Nanobody design against a Methylobacterium ribonuclease

The target was a ribonuclease from an unclassified Methylobacterium: MALLGDGRQRVHPFVIGELALGSLRDRTTVLTPLERMPSTPIAEPDEVMHLITEQALHGLGIGYVDAHLLASAELMPGSRIWTRDRRLAAASERLGLSYHAPH

The starting nanobody, numbered sequentially along its chain: QVQLVETGGGLVQTGGSLRLSCKASGRTSSILRAGWFRQAPGKERDFVAKIVIATGYATYADSVKGRFTISRDNASNMVYLLMNNLKPEDTAVYYCAAIDGYYGPLSQPSAYAYWGQGTQVTVSS

The predicted pose of the binder on its target:
């Protein structure tokens, strides 16, 4: 699961969609809080393709939803991505978008 | 909230140029994207161009690509539309619009939360 923060935690609508396609043990307990969180803005497809090209994101093992989250972060200056997915975390770090929890 | 005011409209000959300006005031730091739309008499409000405020990435309607340039100056809270090689079919009221993180296709007027009053552009033959 991946979250975006710019002083408030936000969830990308496509991330909710991907979770909803999974086999959740307690769907209401997982999905209801996420659906109530503030959403990230959604990048247009051409904005996502522009980012993929400009940052050479091909071949890094990230999916299109991951690219959407990165593009959403680029729309919001000062935003950071928190994720447990190792590949998205590496891509986020490369773009200077990683969230680093305080010690 | 955000207030938008357009200036720079007027009468221009075919082949001429005109630059529209849009001044944003209020809570302008929340604006993520801005755009220009136009409405000819008896027609729907049509997409012209949009710009991502943070990055400057711009997108254009096919009918204006190569002739129009959208730009912004974040320090002055200004968005511009430079219109070159104007044609009579460009005659319309031009509106500045902005969004602070709302969803939807940005070619659709319903995606934008804030609107200016419009400025008339008339291209004579």
């Amino acid at each position: 699961m991946a979250l975006l923060g710019d002083g408030r935690q936000r969830v990308h609508p496509f991330v909710i969609g991907e979770l909803a396609l999974g086999s959740l043990r307690d769907r209401t307990t997982v999905l209801t809080p996420l659906e109530r969180m503030p959403s990230t803005p959604i990048a247009e497809p051409d904005e996502v393709m522009h980012l993929i090209t400009e940052q050479a994101l091909h071949g890094l093992g990230i999916g299109y939803v991951d690219a959407h989250l990165l593009a959403s972060a680029e729309l919001m200056p000062g935003s950071r991505i928190w994720t447990r997915d190792r590949r998205l975390a590496a891509a986020s770090e490369r773009l200077g978008l990683s969230y680093h929890a305080p010690h | 909230q955000v207030q938008l005011v357009e200036t720079g409209g007027g009468l221009v000959q075919t082949g001429g140029s005109l630059r529209l300006s849009c001044k944003a005031s209020g809570r302008t730091s929340s604006i993520l994207r801005a755009g220009w739309f136009r409405q000819a008499p008896g027609k729907e409000r049509d997409f012209v161009a949009k710009i991502v405020i943070a990055t400057g990435y711009a997108t254009y309607a096919d009918s204006v690509k190569g002739r129009f340039t959208i730009s912004r100056d974040n320090a002055s809270n200004m968005v511009y539309l430079l219109m070159n090689n104007l044609k009579p079919e460009d005659t319309a009221v031009y509106y500045c619009a902005a969004i602070d993180g709302y969803y939807g296709p940005l070619s659709q007027p319903s995606a934008y939360a804030y609107w200016g009053q419009g400025t008339q552009v008339t291209v004579s033959s």

All structures here were modeled, and every binding effect is a prediction drawn from them rather than a measurement.

The first mutant carried Y103→W in the binder's CDR3. The starting design had no reliable placement on the target, so Y103 had no contacts to assign. Per the model, binding moved neither up nor down. The mutant could not be placed either, which suggested that a larger ring here was not enough to anchor it. The starting design was kept.

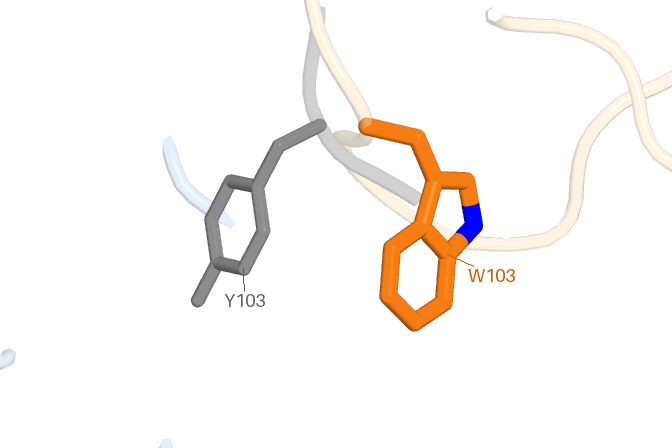
Y103→W, with the old binder laid onto the new pose and no target residue near enough to draw; close-ups show old side chains in gray, new ones in orange and target residues in blue. Here and below, any dashes link polar atoms that lie close in one sampled model; the text follows the consensus of the predictions, so the two can differ.

L32→V shortened a hydrophobic CDR1 residue whose partners were likewise unknown. The predicted association with the target seemed to hold where it was. The binder still had no dependable pose, and the swap was not retained.

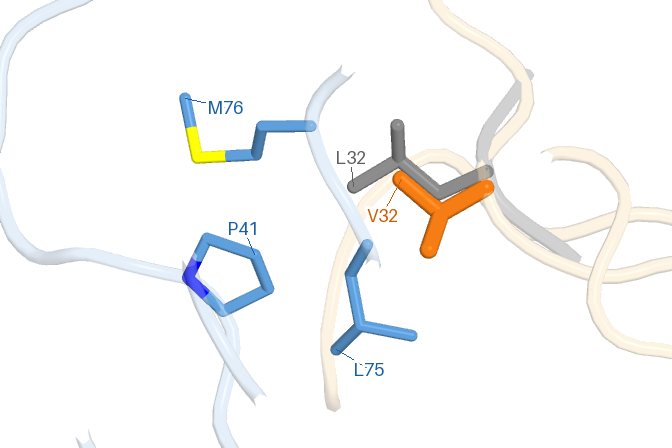
L32→V, with target residues P41, L75 and M76.

The next mutant combined L32→I in CDR1 with T59→K in CDR2, neither old residue having any assignable contacts. Relative to the starting design, the pair seemed to strongly favor complex formation in the model, and this became the best design so far. The binder now took a defined pose, with I32 against target P41 and K59 alongside target D46. Isoleucine may have fitted the nonpolar proline ring, and lysine may have complemented the acidic surface, but this mutant could not divide the credit.

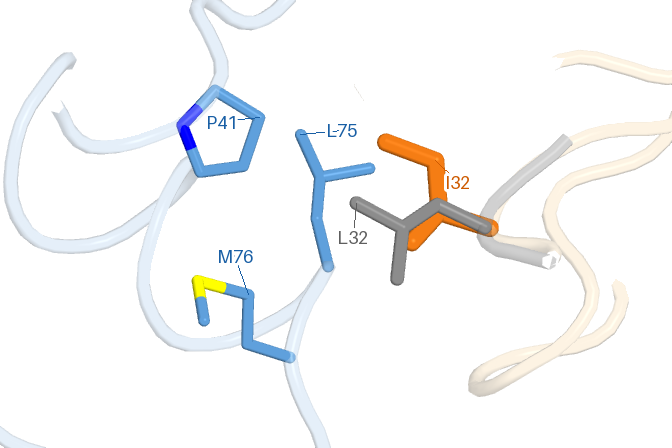
L32→I, with target residues P41, L75 and M76.

K59→T and P105→S were then made together. K59 had rested against target D46, while P105 in CDR3 only grazed target E44. Per the model, binding moved downward from the best design so far, and both swaps were dropped. T59 made a hydrogen bond to D46, S105 still only brushed E44, and binder I32 gained contact with target L75. Losing a positive charge or a proline's rigidity could each have outweighed those additions.

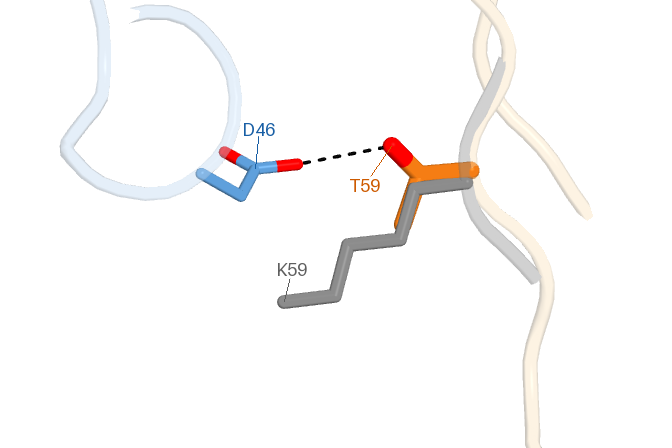
K59→T, with target residue D46.

Another mutant paired I32→A with V52→T. I32 had sat against target P41, and V52 in CDR2 against target E47 and L75. The predicted association seemed to deteriorate sharply, so neither swap was kept. The binder no longer had a reliable pose. Alanine removed most of one hydrophobic side chain and threonine put a hydroxyl into another, so either could have undermined the nonpolar contact.

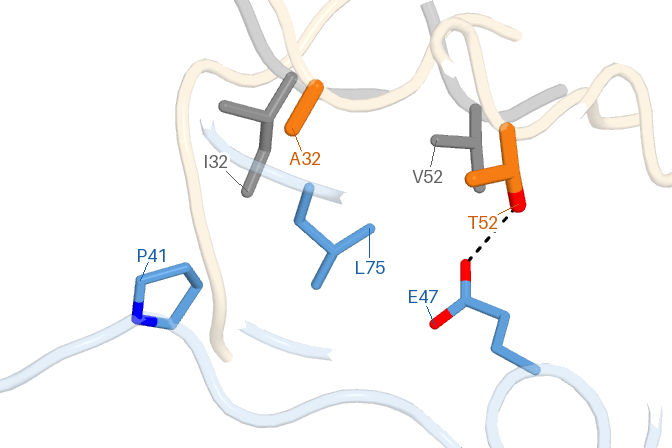
V52→T and I32→A, with target residues P41, E47 and L75.

T55→V replaced a hydroxyl with a methyl group at a CDR2 position that lightly touched target E74. Relative to the best design so far, it seemed to disfavor complex formation in the model and was discarded. V55 touched E74 just as lightly, and the backbone of binder L106 gained a hydrogen bond to target E44. These contacts did not explain the decline, though a polar group may be more comfortable beside a glutamate.

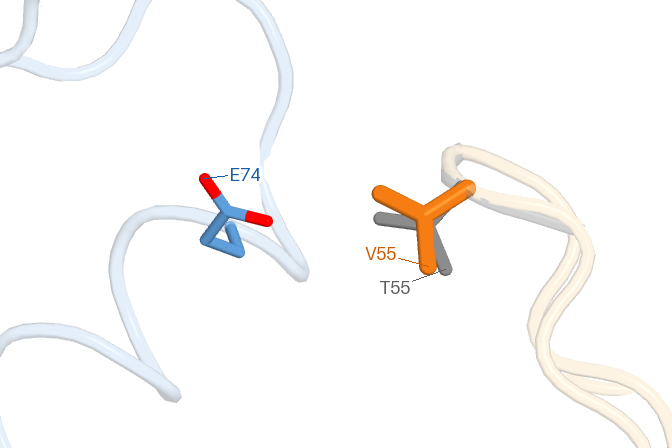
T55→V, with target residue E74.

R33→Q in CDR1 came together with Y57→W in CDR2. R33 had formed a salt bridge with target E47, hydrogen-bonded to the backbone of target I42 and leaned on target L75. Y57 had hydrogen-bonded to target D46 and lain against D46, E47 and H50 on the same helix. Per the model, binding moved far downward, and the pair was dropped. No dependable pose remained. Glutamine lacks arginine's charge, and tryptophan is bulkier than tyrosine and has no hydroxyl, so both were plausible causes.

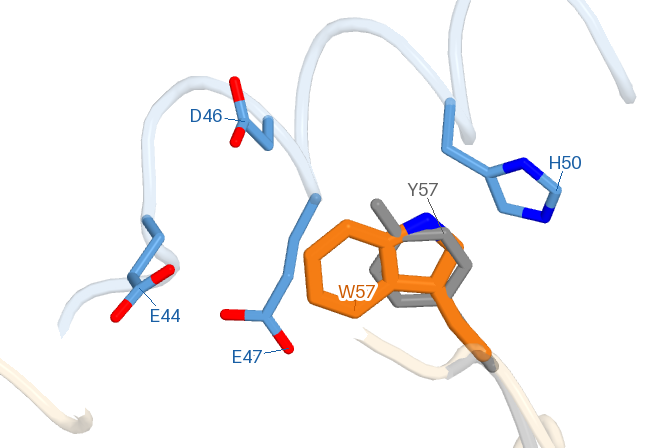
Y57→W, with target residues E44, D46, E47 and H50.

K59→T was next made alone, removing the lysine that lay beside target D46. The predicted association seemed to deteriorate, and K59 stayed. Threonine again hydrogen-bonded to D46, but apparently this was worth less than a long, positive side chain near the acidic patch. This mutant differed from the start only by L32→I and still had a defined pose, which suggested that both of the retained swaps contributed.

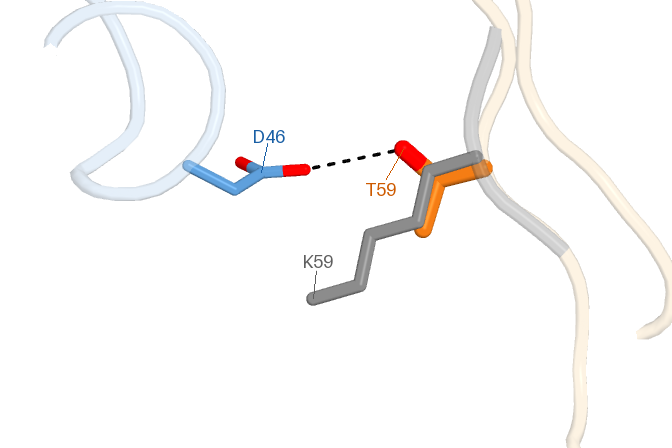
K59→T, with target residue D46.

The following mutant carried R33→Y and Y103→F. R33 had engaged target I42, E47 and L75, and Y103 had rested on target I42. Relative to the best design so far, the pair seemed to strongly disfavor complex formation in the model, and it was set aside. The binder could not be placed with confidence. Tyrosine cannot reproduce arginine's salt bridge, which made position 33 a likely cause, although the loss of the Y103 hydroxyl was not tested separately.

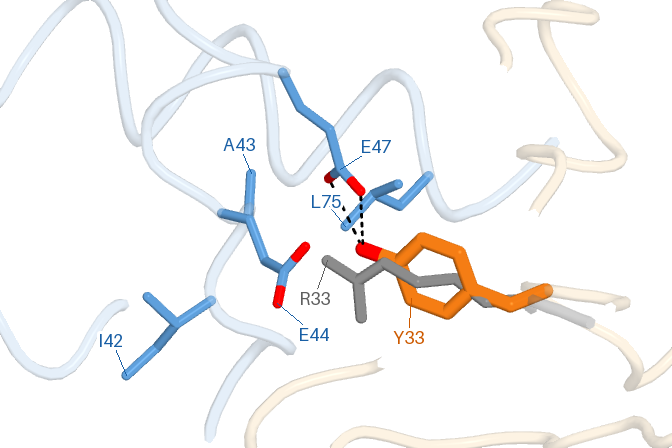
R33→Y, with target residues I42, A43, E44, E47 and L75.

V52→I added one carbon to the side chain lying against target E47 and L75. Per the model, binding moved upward, making this the best design so far. I52 kept the same partners, while binder K50 gained a salt bridge with target E44 and the backbone of binder L106 gained a hydrogen bond to that same glutamate. The longer side chain probably filled the space better and may have helped seat the neighboring polar groups.

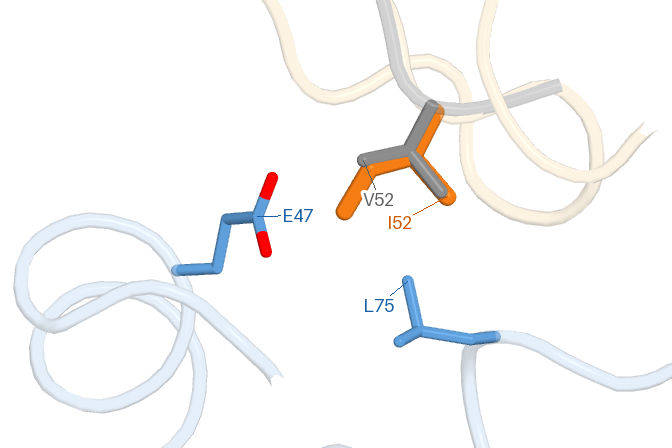
V52→I, with target residues E47 and L75.

A111→G removed a methyl group from a CDR3 residue that had no consistent contact with the target. The predicted association seemed to hold, and the swap was not carried forward. Glycine made no lasting contact either, so the methyl group probably mattered little to the interface.

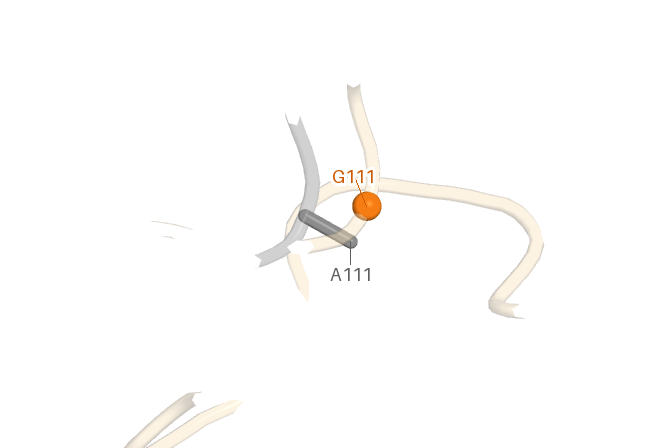
A111→G, with no target residue near enough to draw.

I32→V and R33→A shortened adjacent CDR1 residues. I32 had touched target P41, and R33 had reached target I42, E47 and L75. Relative to the best design so far, the pair seemed to strongly disfavor complex formation in the model and was discarded. The defined pose disappeared, as it had in every mutant lacking R33. That pointed to a need for arginine, but each of those mutants also carried a second swap.

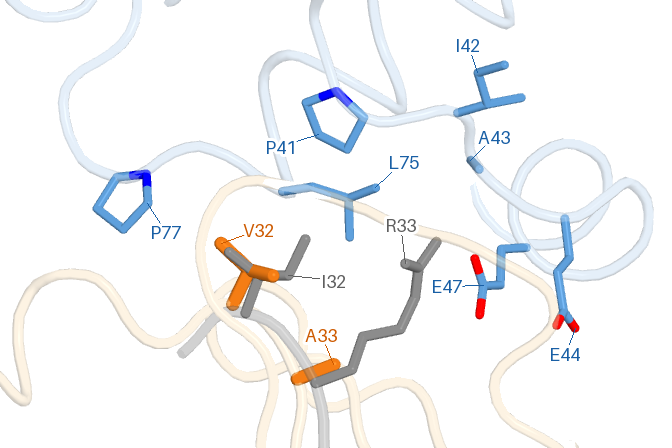
R33→A and I32→V, with target residues P41, I42, A43, E44, E47, L75 and P77.

I32→V was then made by itself, trimming one carbon from the side chain on target P41. Per the model, binding moved far downward, and I32 was kept. The binder still had a pose, but V32 touched target L75 instead of P41. Valine was probably too short to hold the proline contact. Since this swap was so costly alone, the previous result could not be pinned on R33→A.

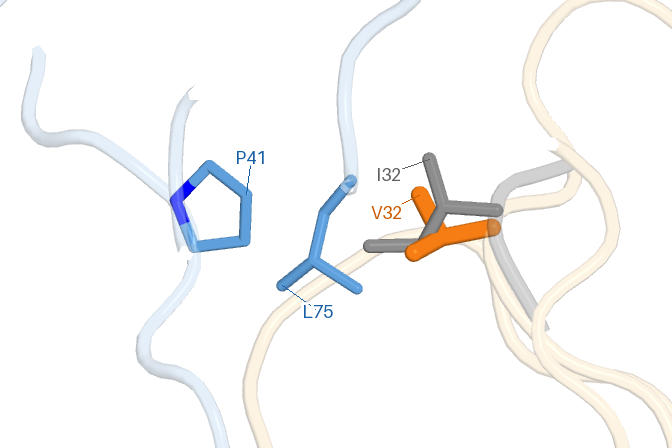
I32→V, with target residues P41 and L75.

I99→T put a smaller, polar residue at the base of CDR3, where isoleucine had made no persistent contact with the target. The predicted association seemed to improve, and this became the best design so far. T99 made no regular contact either, so the interface offered no direct explanation. An effect on the shape of the loop was one possibility.

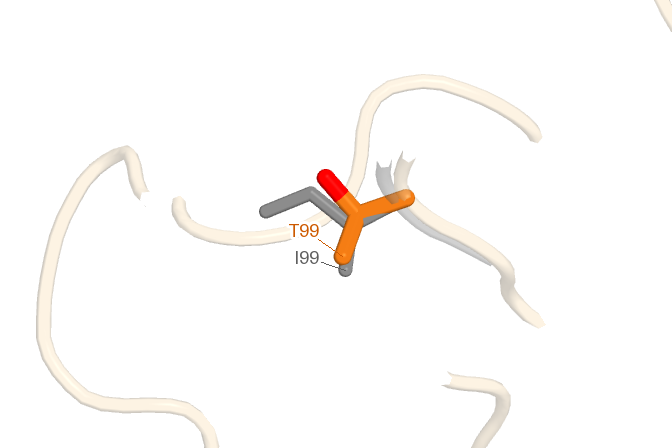
I99→T, with no target residue near enough to draw.

Y57→I replaced the tyrosine that had hydrogen-bonded to target D46 and lain across target D46, E47 and H50. Relative to the best design so far, it seemed to strongly disfavor complex formation in the model and was dropped. The binder lost its reliable pose. Isoleucine offers neither a flat ring nor a hydroxyl, and together with the earlier tryptophan mutant this suggested that the helix called for tyrosine's particular shape and hydrogen bond.

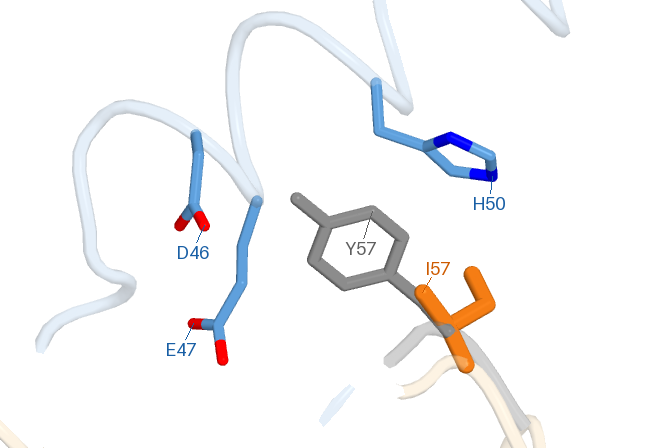
Y57→I, with target residues D46, E47 and H50.

I32→L was combined with I52→H. I32 had contacted target P41, and I52 target E47 and L75. Per the model, binding moved far downward, and both isoleucines stayed. L32 touched P41 and L75, and H52 kept the partners of I52, but binder K50 no longer lay against E47 and binder Y102 lost contact with P41. Leucine's different branching or histidine's polar ring may have shifted the surrounding fit; the two effects could not be separated.

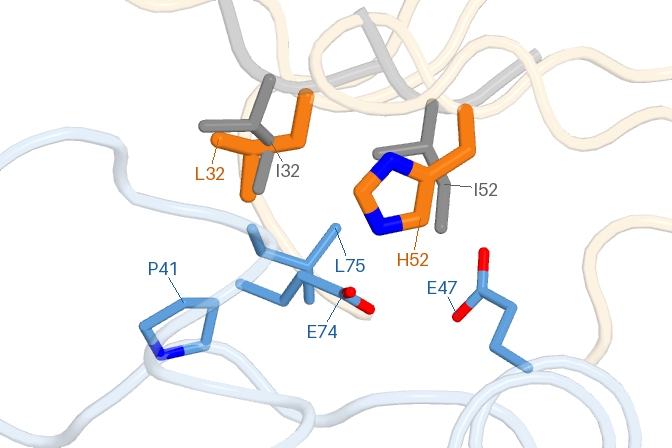
I52→H and I32→L, with target residues P41, E47, E74 and L75.

K59→R exchanged one positive side chain for another next to target D46. The predicted association seemed to hold, and lysine was retained. R59 lay against D46 much as K59 had. Given the decline with threonine, this position appeared to prefer length and positive charge, with little regard for which residue supplied them.

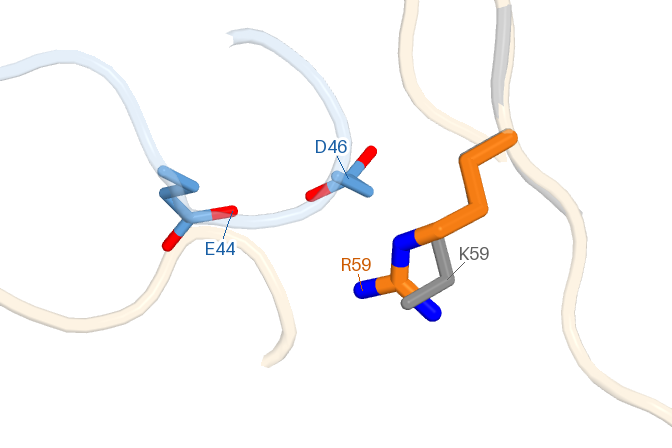
K59→R, with target residues E44 and D46.

G101→D added an acidic side chain at a CDR3 position that only skimmed target P41. Relative to the best design so far, it seemed to leave modeled complex formation unaffected and was not adopted. D101 also just brushed P41. The position probably lay far enough toward the rim to tolerate a negative charge.

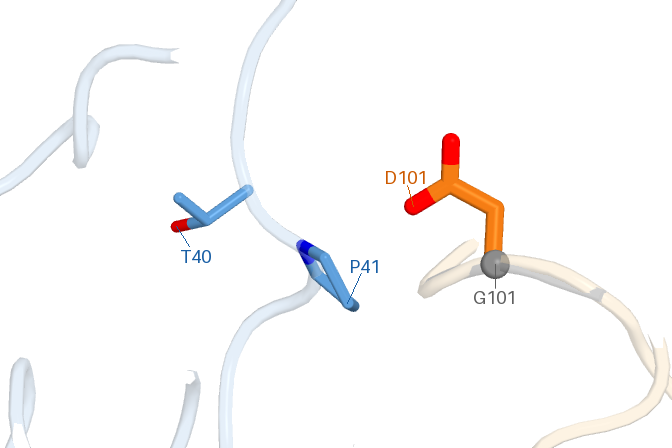
G101→D, with target residues T40 and P41.

The best design overall carried L32→I, V52→I, T59→K and I99→T. It had a confidently modeled interface and was predicted to bind far better than the start.

Its sequence was: QVQLVETGGGLVQTGGSLRLSCKASGRTSSIIRAGWFRQAPGKERDFVAKIIIATGYAKYADSVKGRFTISRDNASNMVYLLMNNLKPEDTAVYYCAATDGYYGPLSQPSAYAYWGQGTQVTVSS

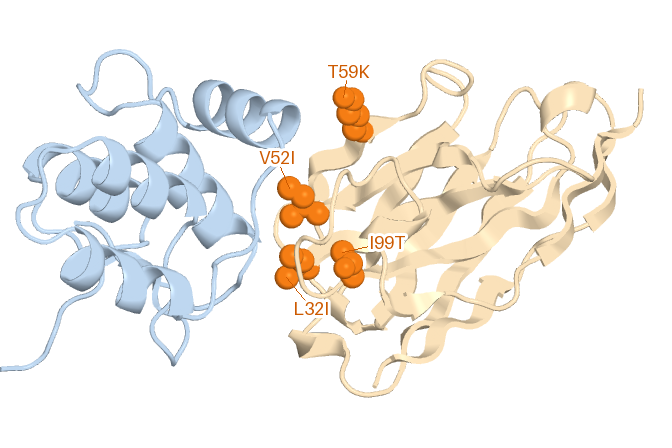
The whole final complex, with the target in pale blue, the binder in pale orange and the side chains that differ from the start as orange spheres.

The predictions favored a binder that met the target's acidic patch of E44, D46 and E47 with positive charges and hydrogen-bond donors. Binder K50 formed salt bridges with these residues, R33 bridged to E47 and bonded to the I42 backbone, and position 59 suited lysine or arginine beside D46. Tyrosine was preferred at binder position 57, lying along the target helix from D46 to H50. In CDR3, Y102 covered target P41, I42 and E44, and both Y102 and the L106 backbone hydrogen-bonded to E44. K50, Y102 and L106 were never varied, so their roles rested on modeled contacts alone.

On the target's nonpolar surface, the predictions favored closely fitted hydrophobic side chains: isoleucine at binder position 32 against P41, and isoleucine at 52 against L75 and E47, with binder A54 resting on target P77. Threonine was preferred to valine at 55 and to isoleucine at 99, while binder positions 101 and 111 tolerated the swaps tried. The changes to avoid were shortening I32, replacing Y57 and returning position 59 to threonine. Replacing R33 or putting a polar residue at 52 also looked unfavorable, although that evidence came only from paired swaps.